User: A phenylalanine sits among leucines on a short helix of the target, a bacterial DUF3467 domain-containing protein. How does this minibinder meet it?

Target: MTTPNRPPAGIPMELPDDLTPFYSNVVRISHTPTDFVLDFVQVLPAQLRNLIRSRIVMSPVGAKLFLRAFAENLARYEASFGEIQIPQGDPGLAGDLFRRIHPNEPPPQGE

Starting binder: SDDDDEDKPEFDLLVDVSAYSKKEQKEILEKVIPMVESMAEEYGGNLKVRVLGENQFYEFVFKN

Co-folded model of the target and the binder:
């Protein structure tokens, strides 16, 4: 990725030349009394190790405001492009994996 | 059936394999299983796992 030879006027952030975006297909969310932690992971079929690619730490107030801002941006997206549809779940592949982990509890059904 | 106060998950895990073929989804999810089992065993806590596949979405809770 190539950046301009000078940043645009009035923008306080710069995108570094060596920042490489990645597609995150696994996110782990957790917290301690003082911190929220978001671990972004890319798990690939051929990959030998499942390494955390990015760890973001936020204060509890920061995490709450992030959720609010994200929800507002998502609402604008839906207003422009239509409601985001979450597919209806079935007991297929994910259900089989759930049974391997908790064989005595049936998988939940989603919409 | 679940009470929110004592059975709240310690971790939330979102897995999105919707961009992959069913064979690839299987391979990826098989790598995710040991991660989930290790977290459940090591921390002794409840986990909520949400899985998005090509045409399905699941949510399930692991309890200690």
């Amino acid at each position: 990725m190539t950046t301009p030879n000078r940043p645009p006027a009035g923008i306080p952030m710069e995108l570094p030349d060596d920042l490489t975006p990645f597609y995150s297909n696994v996110v782990r969310i957790s917290h301690t009394p003082t911190d929220f932690v978001l671990d972004f992971v890319q798990v690939l079929p051929a990959q030998l190790r499942n390494l955390i690619r990015s760890r973001i730490v936020m204060s509890p107030v920061g995490a709450k405001l992030f959720l609010r801002a994200f929800a507002e941006n998502l609402a604008r997206y839906e207003a422009s492009f239509g409601e985001i549809q979450i597919p209806q779940g079935d007991p297929g592949l994910a259900g089989d994996l759930f049974r391997r982990i908790h064989p005595n509890e049936p998988p939940p059904q989603g919409e | 059936s679940d009470d929110d106060d004592e059975d709240k998950p310690e971790f939330d895990l979102l897995v999105d394999v919707s961009a992959y073929s069913k064979k690839e989804q299987k391979e990826i999810l098989e790598k995710v299983i040991p991660m989930v089992e290790s977290m459940a065993e090591e921390y002794g806590g409840n986990l909520k796992v949400r899985v998005l596949g090509e045409n399905q979405f699941y949510e399930f809770v692991f309890k200690n």

Advisor: That is target F98, touched by binder F60. The binder's first strand pairs with target N25 to I29, and its helix reaches target P45, L93 and L97. All structures and binding effects here are computed, with no binder made or tested.

User: What do E24V and M35K do? E24 rests against target P45, and M35 against target N50.

Advisor: They are predicted to impair binding. No reliable pose emerges, so the cause is unclear.

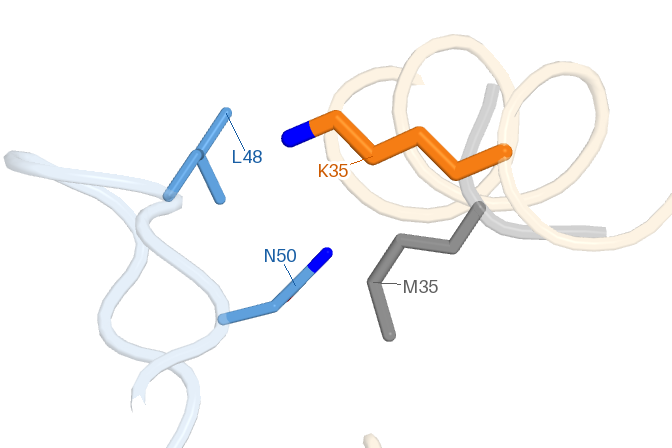
M35K beside target L48 and N50, with the old side chain gray, the new one orange and target residues blue. These views use one predicted model apiece and draw its polar contacts as dashes; only those that persist from model to model count as bonds in the text.

User: And D16Y with E30D? D16 shares a backbone hydrogen bond with target N25, and E30 touches target L97.

Advisor: This mutant is predicted to diminish binding, and its placement is uncertain. Tyrosine might crowd the strand's end, or the shorter aspartate might weaken the helix.

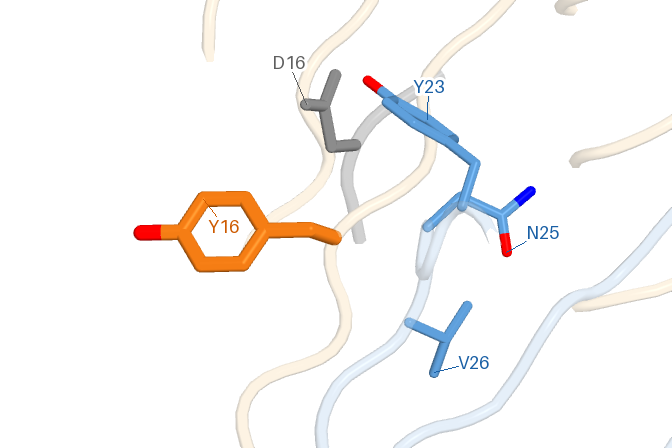
D16Y, overlaid on the parent's pose, near target Y23, N25 and V26.

User: What about K26N and N55Y? K26 lies against target L93, while N55 grazes target P87 and Q88.

Advisor: Together they are predicted to impair binding. The pose is unresolved, but asparagine may lack the reach to cover L93.

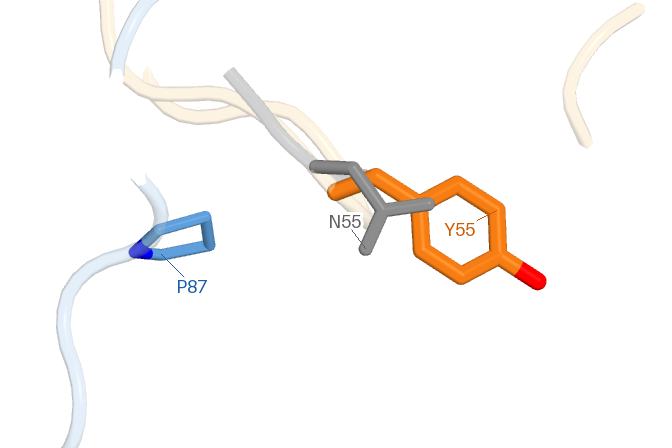
N55Y near target P87.

User: L13W, V15S and I28W? L13 meets target V26 and R28, V15 meets V26, and I28 meets target V43 and P45.

Advisor: These are predicted to impair binding severely, leaving no dependable pose. The tryptophans may overfill the interface, while serine gives up nonpolar surface.

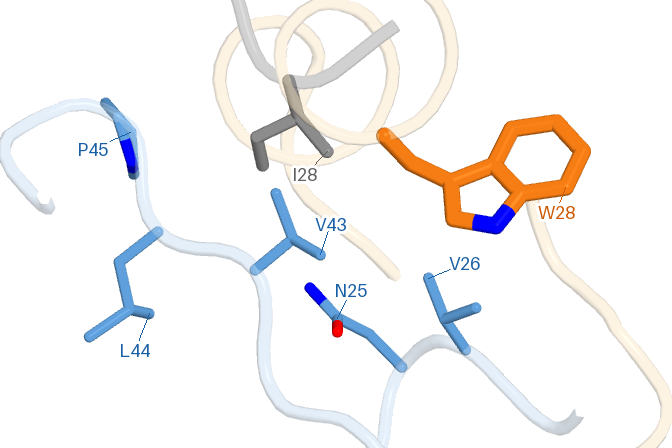
I28W, overlaid on the parent's pose, among target V26, V43 and P45.

User: L14K, V15M and Q56V? L14 pairs backbones with target V27, V15 touches target V26, and Q56 skims target P87 to D90.

Advisor: The trio is predicted to diminish binding sharply, with no settled pose. Both mutants replacing V15 lose a branched, strand-favoring residue, which may matter, though neither isolates it.

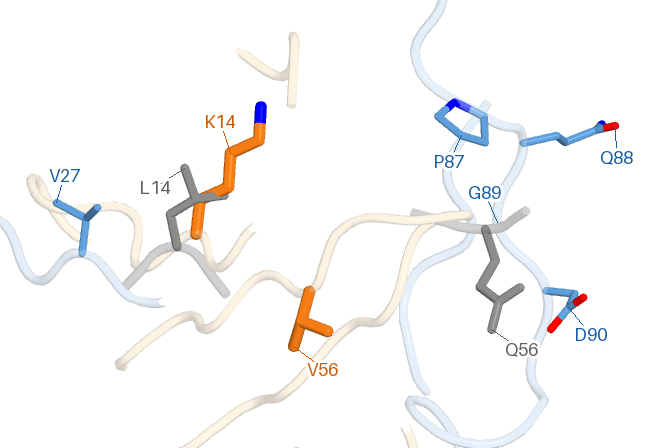
Q56V and L14K, overlaid on the parent's pose, with target V27 and P87 to D90.

User: How do M35F and N55D fare? M35 touches target N50, and N55 brushes target P87 and Q88.

Advisor: Predicted binding is essentially unchanged, so the starting design remains the parent. F35 only grazes target R28, and D55 keeps the light loop contacts. Binder Y20 gains target P45, perhaps offsetting small losses elsewhere.

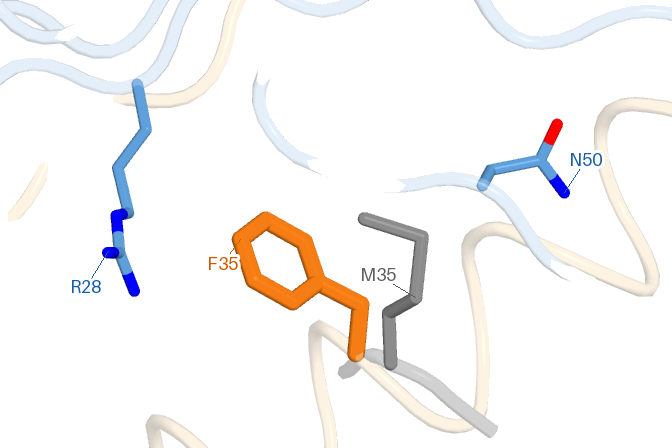
M35F with target R28 and N50.

User: D16N and K31Q? D16 pairs with target N25. K31 touches target V43 and P45 and hydrogen-bonds to the backbone of L44, P45 and Q47.

Advisor: This pair is predicted to boost binding greatly and becomes the parent. N16 keeps the backbone bond. Q31 touches V43 and Q47, bonds to the Q47 backbone and adds a hydrogen bond to target N50. Elsewhere, binder S18 gains target P87 and binder V32 gains target F98. Neutral amides, which both donate and accept hydrogen bonds, may suit this uncharged patch, but the edits share the credit.

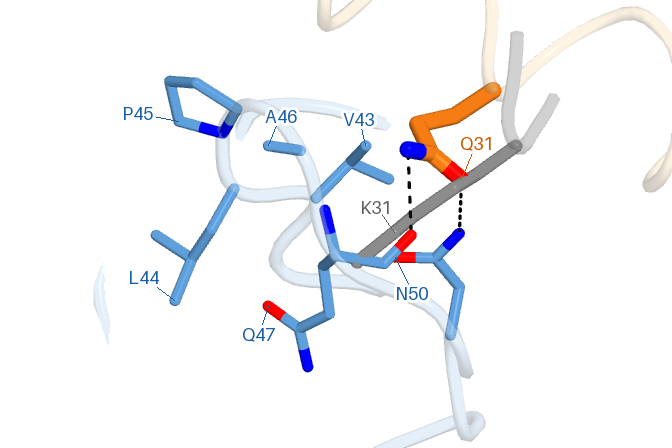
K31Q with target V43 to Q47 and N50.

User: E10D and Y58L? E10 brushes target I29 and S30. Y58 covers target A94, G95 and F98 and bonds to the P91 and G95 backbone.

Advisor: They are predicted to impair binding. D10 sits much as E10 does, but L58 retains only F98. Leucine probably covers less of the target helix than a flat ring.

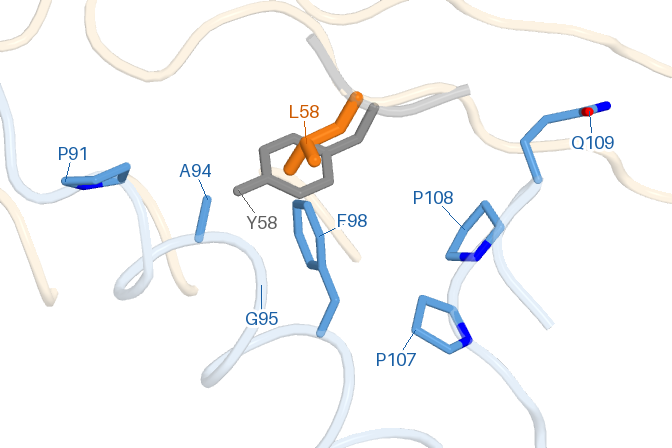
Y58L facing target P91, A94, G95 and F98.

User: D12V and K26M? D12 pairs backbones with target I29, and K26 touches target L93.

Advisor: The mutant is predicted to diminish binding steeply. With no trustworthy pose, contacts cannot explain it, though both edits remove a charge.

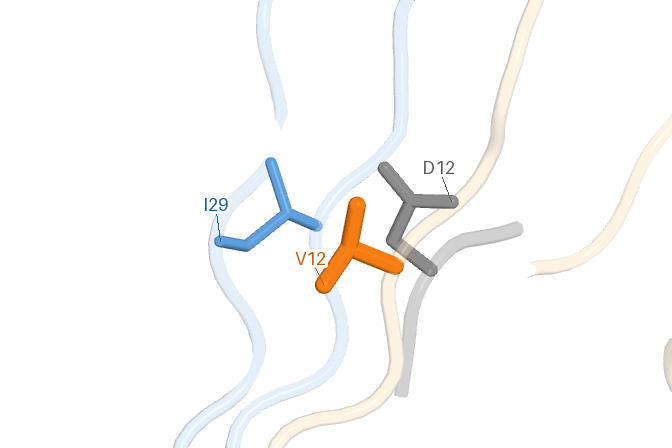
D12V beside target I29.

User: E24R and K26Q, where the parent touches target P45 and L93 respectively?

Advisor: These are predicted to impair binding greatly. R24 still reaches P45, but Q26 has no lasting contact. Every mutant replacing K26 fares poorly, hinting that lysine's long stem or charge matters, although other edits always accompany it.

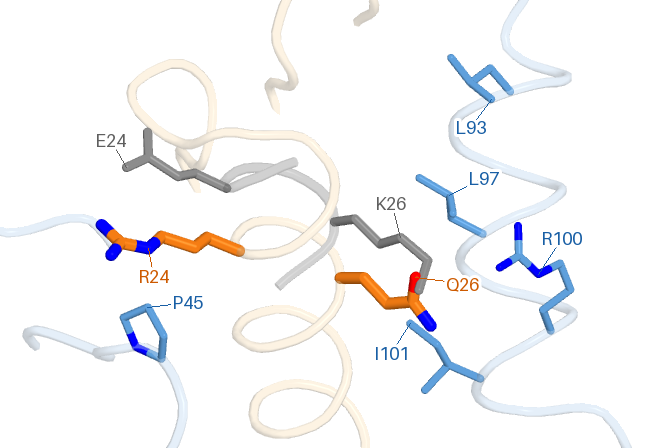
K26Q and E24R with target P45, L93 and L97.

User: N46I and N55D? N46 has no stable target contact, and N55 skims target Q88 and G89.

Advisor: Together they are predicted to diminish binding substantially. Neither new residue holds a contact, and the S18 and V32 contacts vanish. Since N55D also appears in the neutral mutant, suspicion falls on isoleucine straining the binder's loop, though the parents differ.

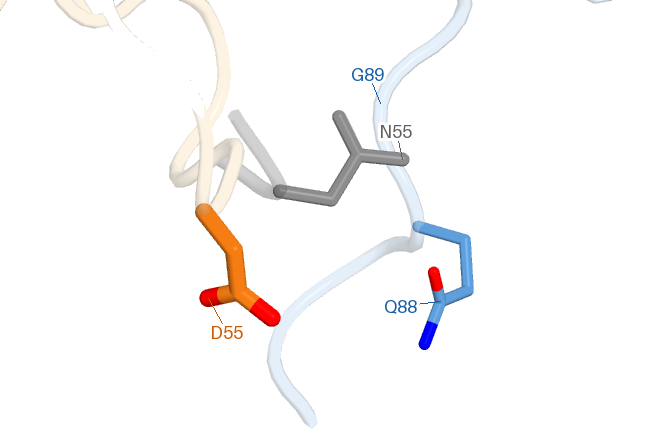
N55D near target Q88 and G89.

User: K8R and E10H? K8 makes no consistent contact, and E10 grazes target I29 and S30.

Advisor: They are predicted to improve binding, and both are carried forward. Their own contacts are unchanged and offer no explanation, although the backbone of binder K63 gains a hydrogen bond to target N104.

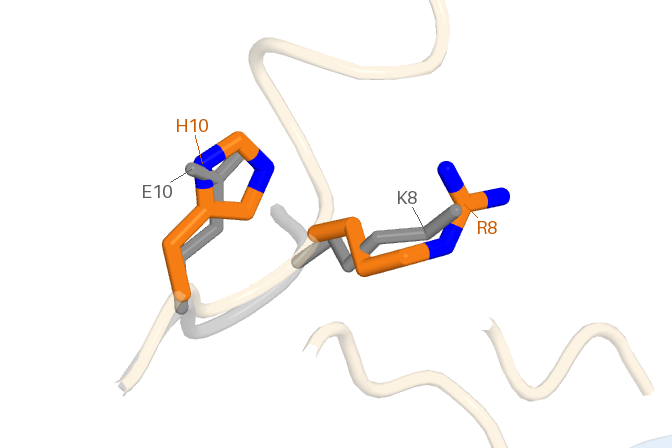
E10H and K8R, with no target residue close enough to draw.

User: E24V and L29K? E24 touches target P45, and L29 nestles against target L93, A94 and L97.

Advisor: This combination is predicted to impair binding heavily, and the pose becomes uncertain. Burying lysine in that nonpolar patch is probably costly, but E24V also appears in an earlier weakened mutant.

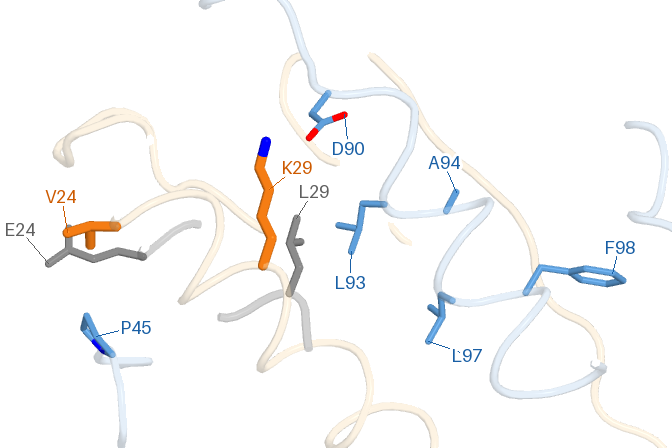
L29K and E24V with target P45, L93, A94 and L97.

User: D12N and N16D? The old residues pair backbones with target I29 and N25.

Advisor: They are predicted to diminish binding drastically. Both backbone bonds survive, yet the S18 and V32 contacts with P87 and F98 disappear. Those arrive with D16N and K31Q, suggesting that neutral N16 matters, though D12N may contribute.

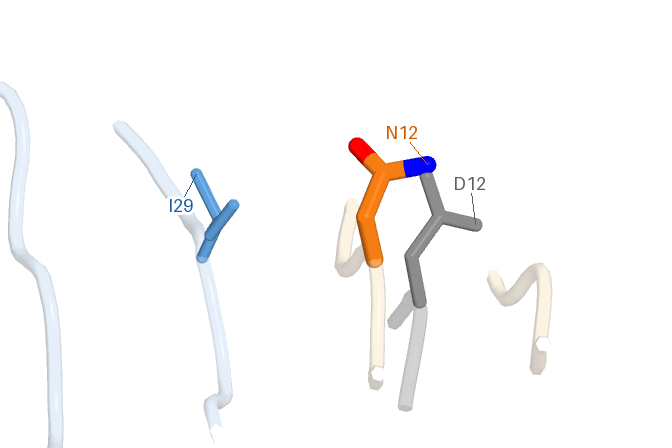
D12N beside target I29.

User: E27R and G45A? Binder E27 touches target P45, and binder G45 brushes target N104.

Advisor: The pair is predicted to impair binding. R27 keeps P45, while A45 loses its light contact. The binder's loop may need glycine's flexibility.

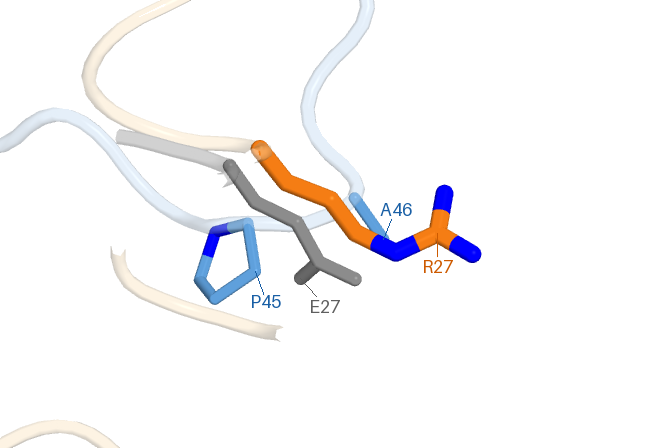
E27R near target P45 and A46.

User: H10Q, Y20K and L29K? H10 grazes target I29 and S30, Y20 touches target P45, and L29 meets target L93, A94 and L97.

Advisor: These are predicted to diminish binding severely, with no credible pose. L29K recurs with different partners, strengthening the inference that this patch disfavors charge.

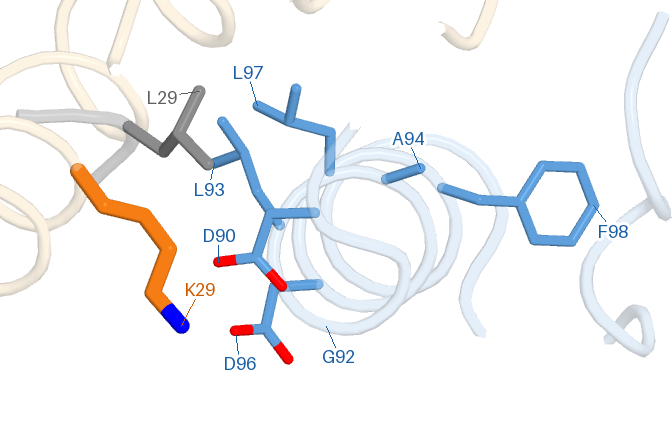
L29K among target L93, A94, L97 and F98.

User: E37L, F57K and Y58F? E37 skims target R100 and I101, and F57 has no regular contact. Y58 covers target A94, G95 and F98, with hydrogen bonds to the target backbone.

Advisor: This mutant is predicted to improve binding and becomes the parent. L37 grazes I101, and K57 stays clear of the target. F58 covers the same residues without hydrogen bonds. Alongside Y58L, this suggests the ring matters more than the hydroxyl, though no edit is isolated.

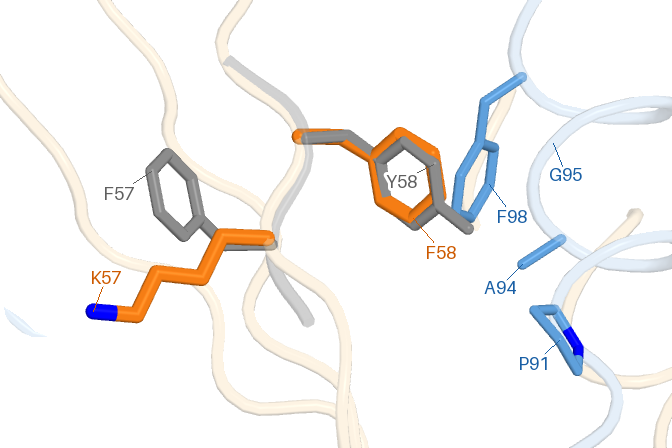
Y58F and F57K with target P91, A94, G95 and F98.

User: Which design is best overall?

Advisor: That one, which carries K8R, E10H, D16N, K31Q, E37L, F57K and Y58F. It has a confidently modelled interface and is predicted to bind far better than the start.

Final binder: SDDDDEDRPHFDLLVNVSAYSKKEQKEILEQVIPMVLSMAEEYGGNLKVRVLGENQKFEFVFKN

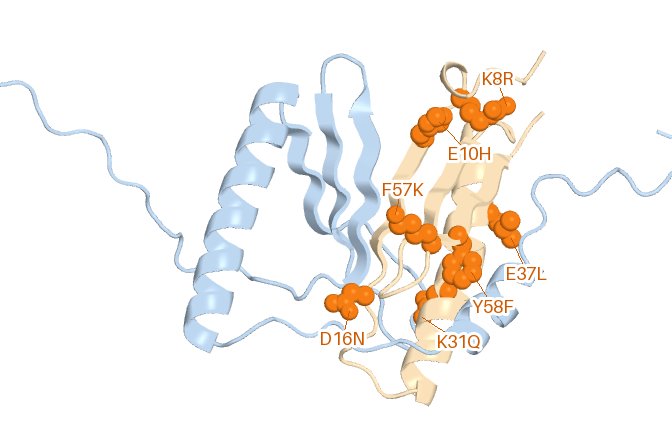
The final complex, with the target pale blue, the binder pale orange and side chains that differ from the start as orange spheres.

User: So what does this target want?

Advisor: The predictions favor backbone pairing from binder positions 12, 14 and 16 to target I29, V27 and N25, with modest nonpolar side chains at 13, 15 and 28 against target V26 and V43. Neutral amides suit 16 and 31, the latter bonding to target N50. The target helix around F98 suits nonpolar L29, V32 and I33, aromatic rings at 58 and 60, and lysine at 26 beside L93.

With the caution that edits always come in groups, the predictions argue against charge at 29, aspartate at 16, tryptophan at 13 or 28, leucine at 58, and replacing D12, V15, E24 or K26.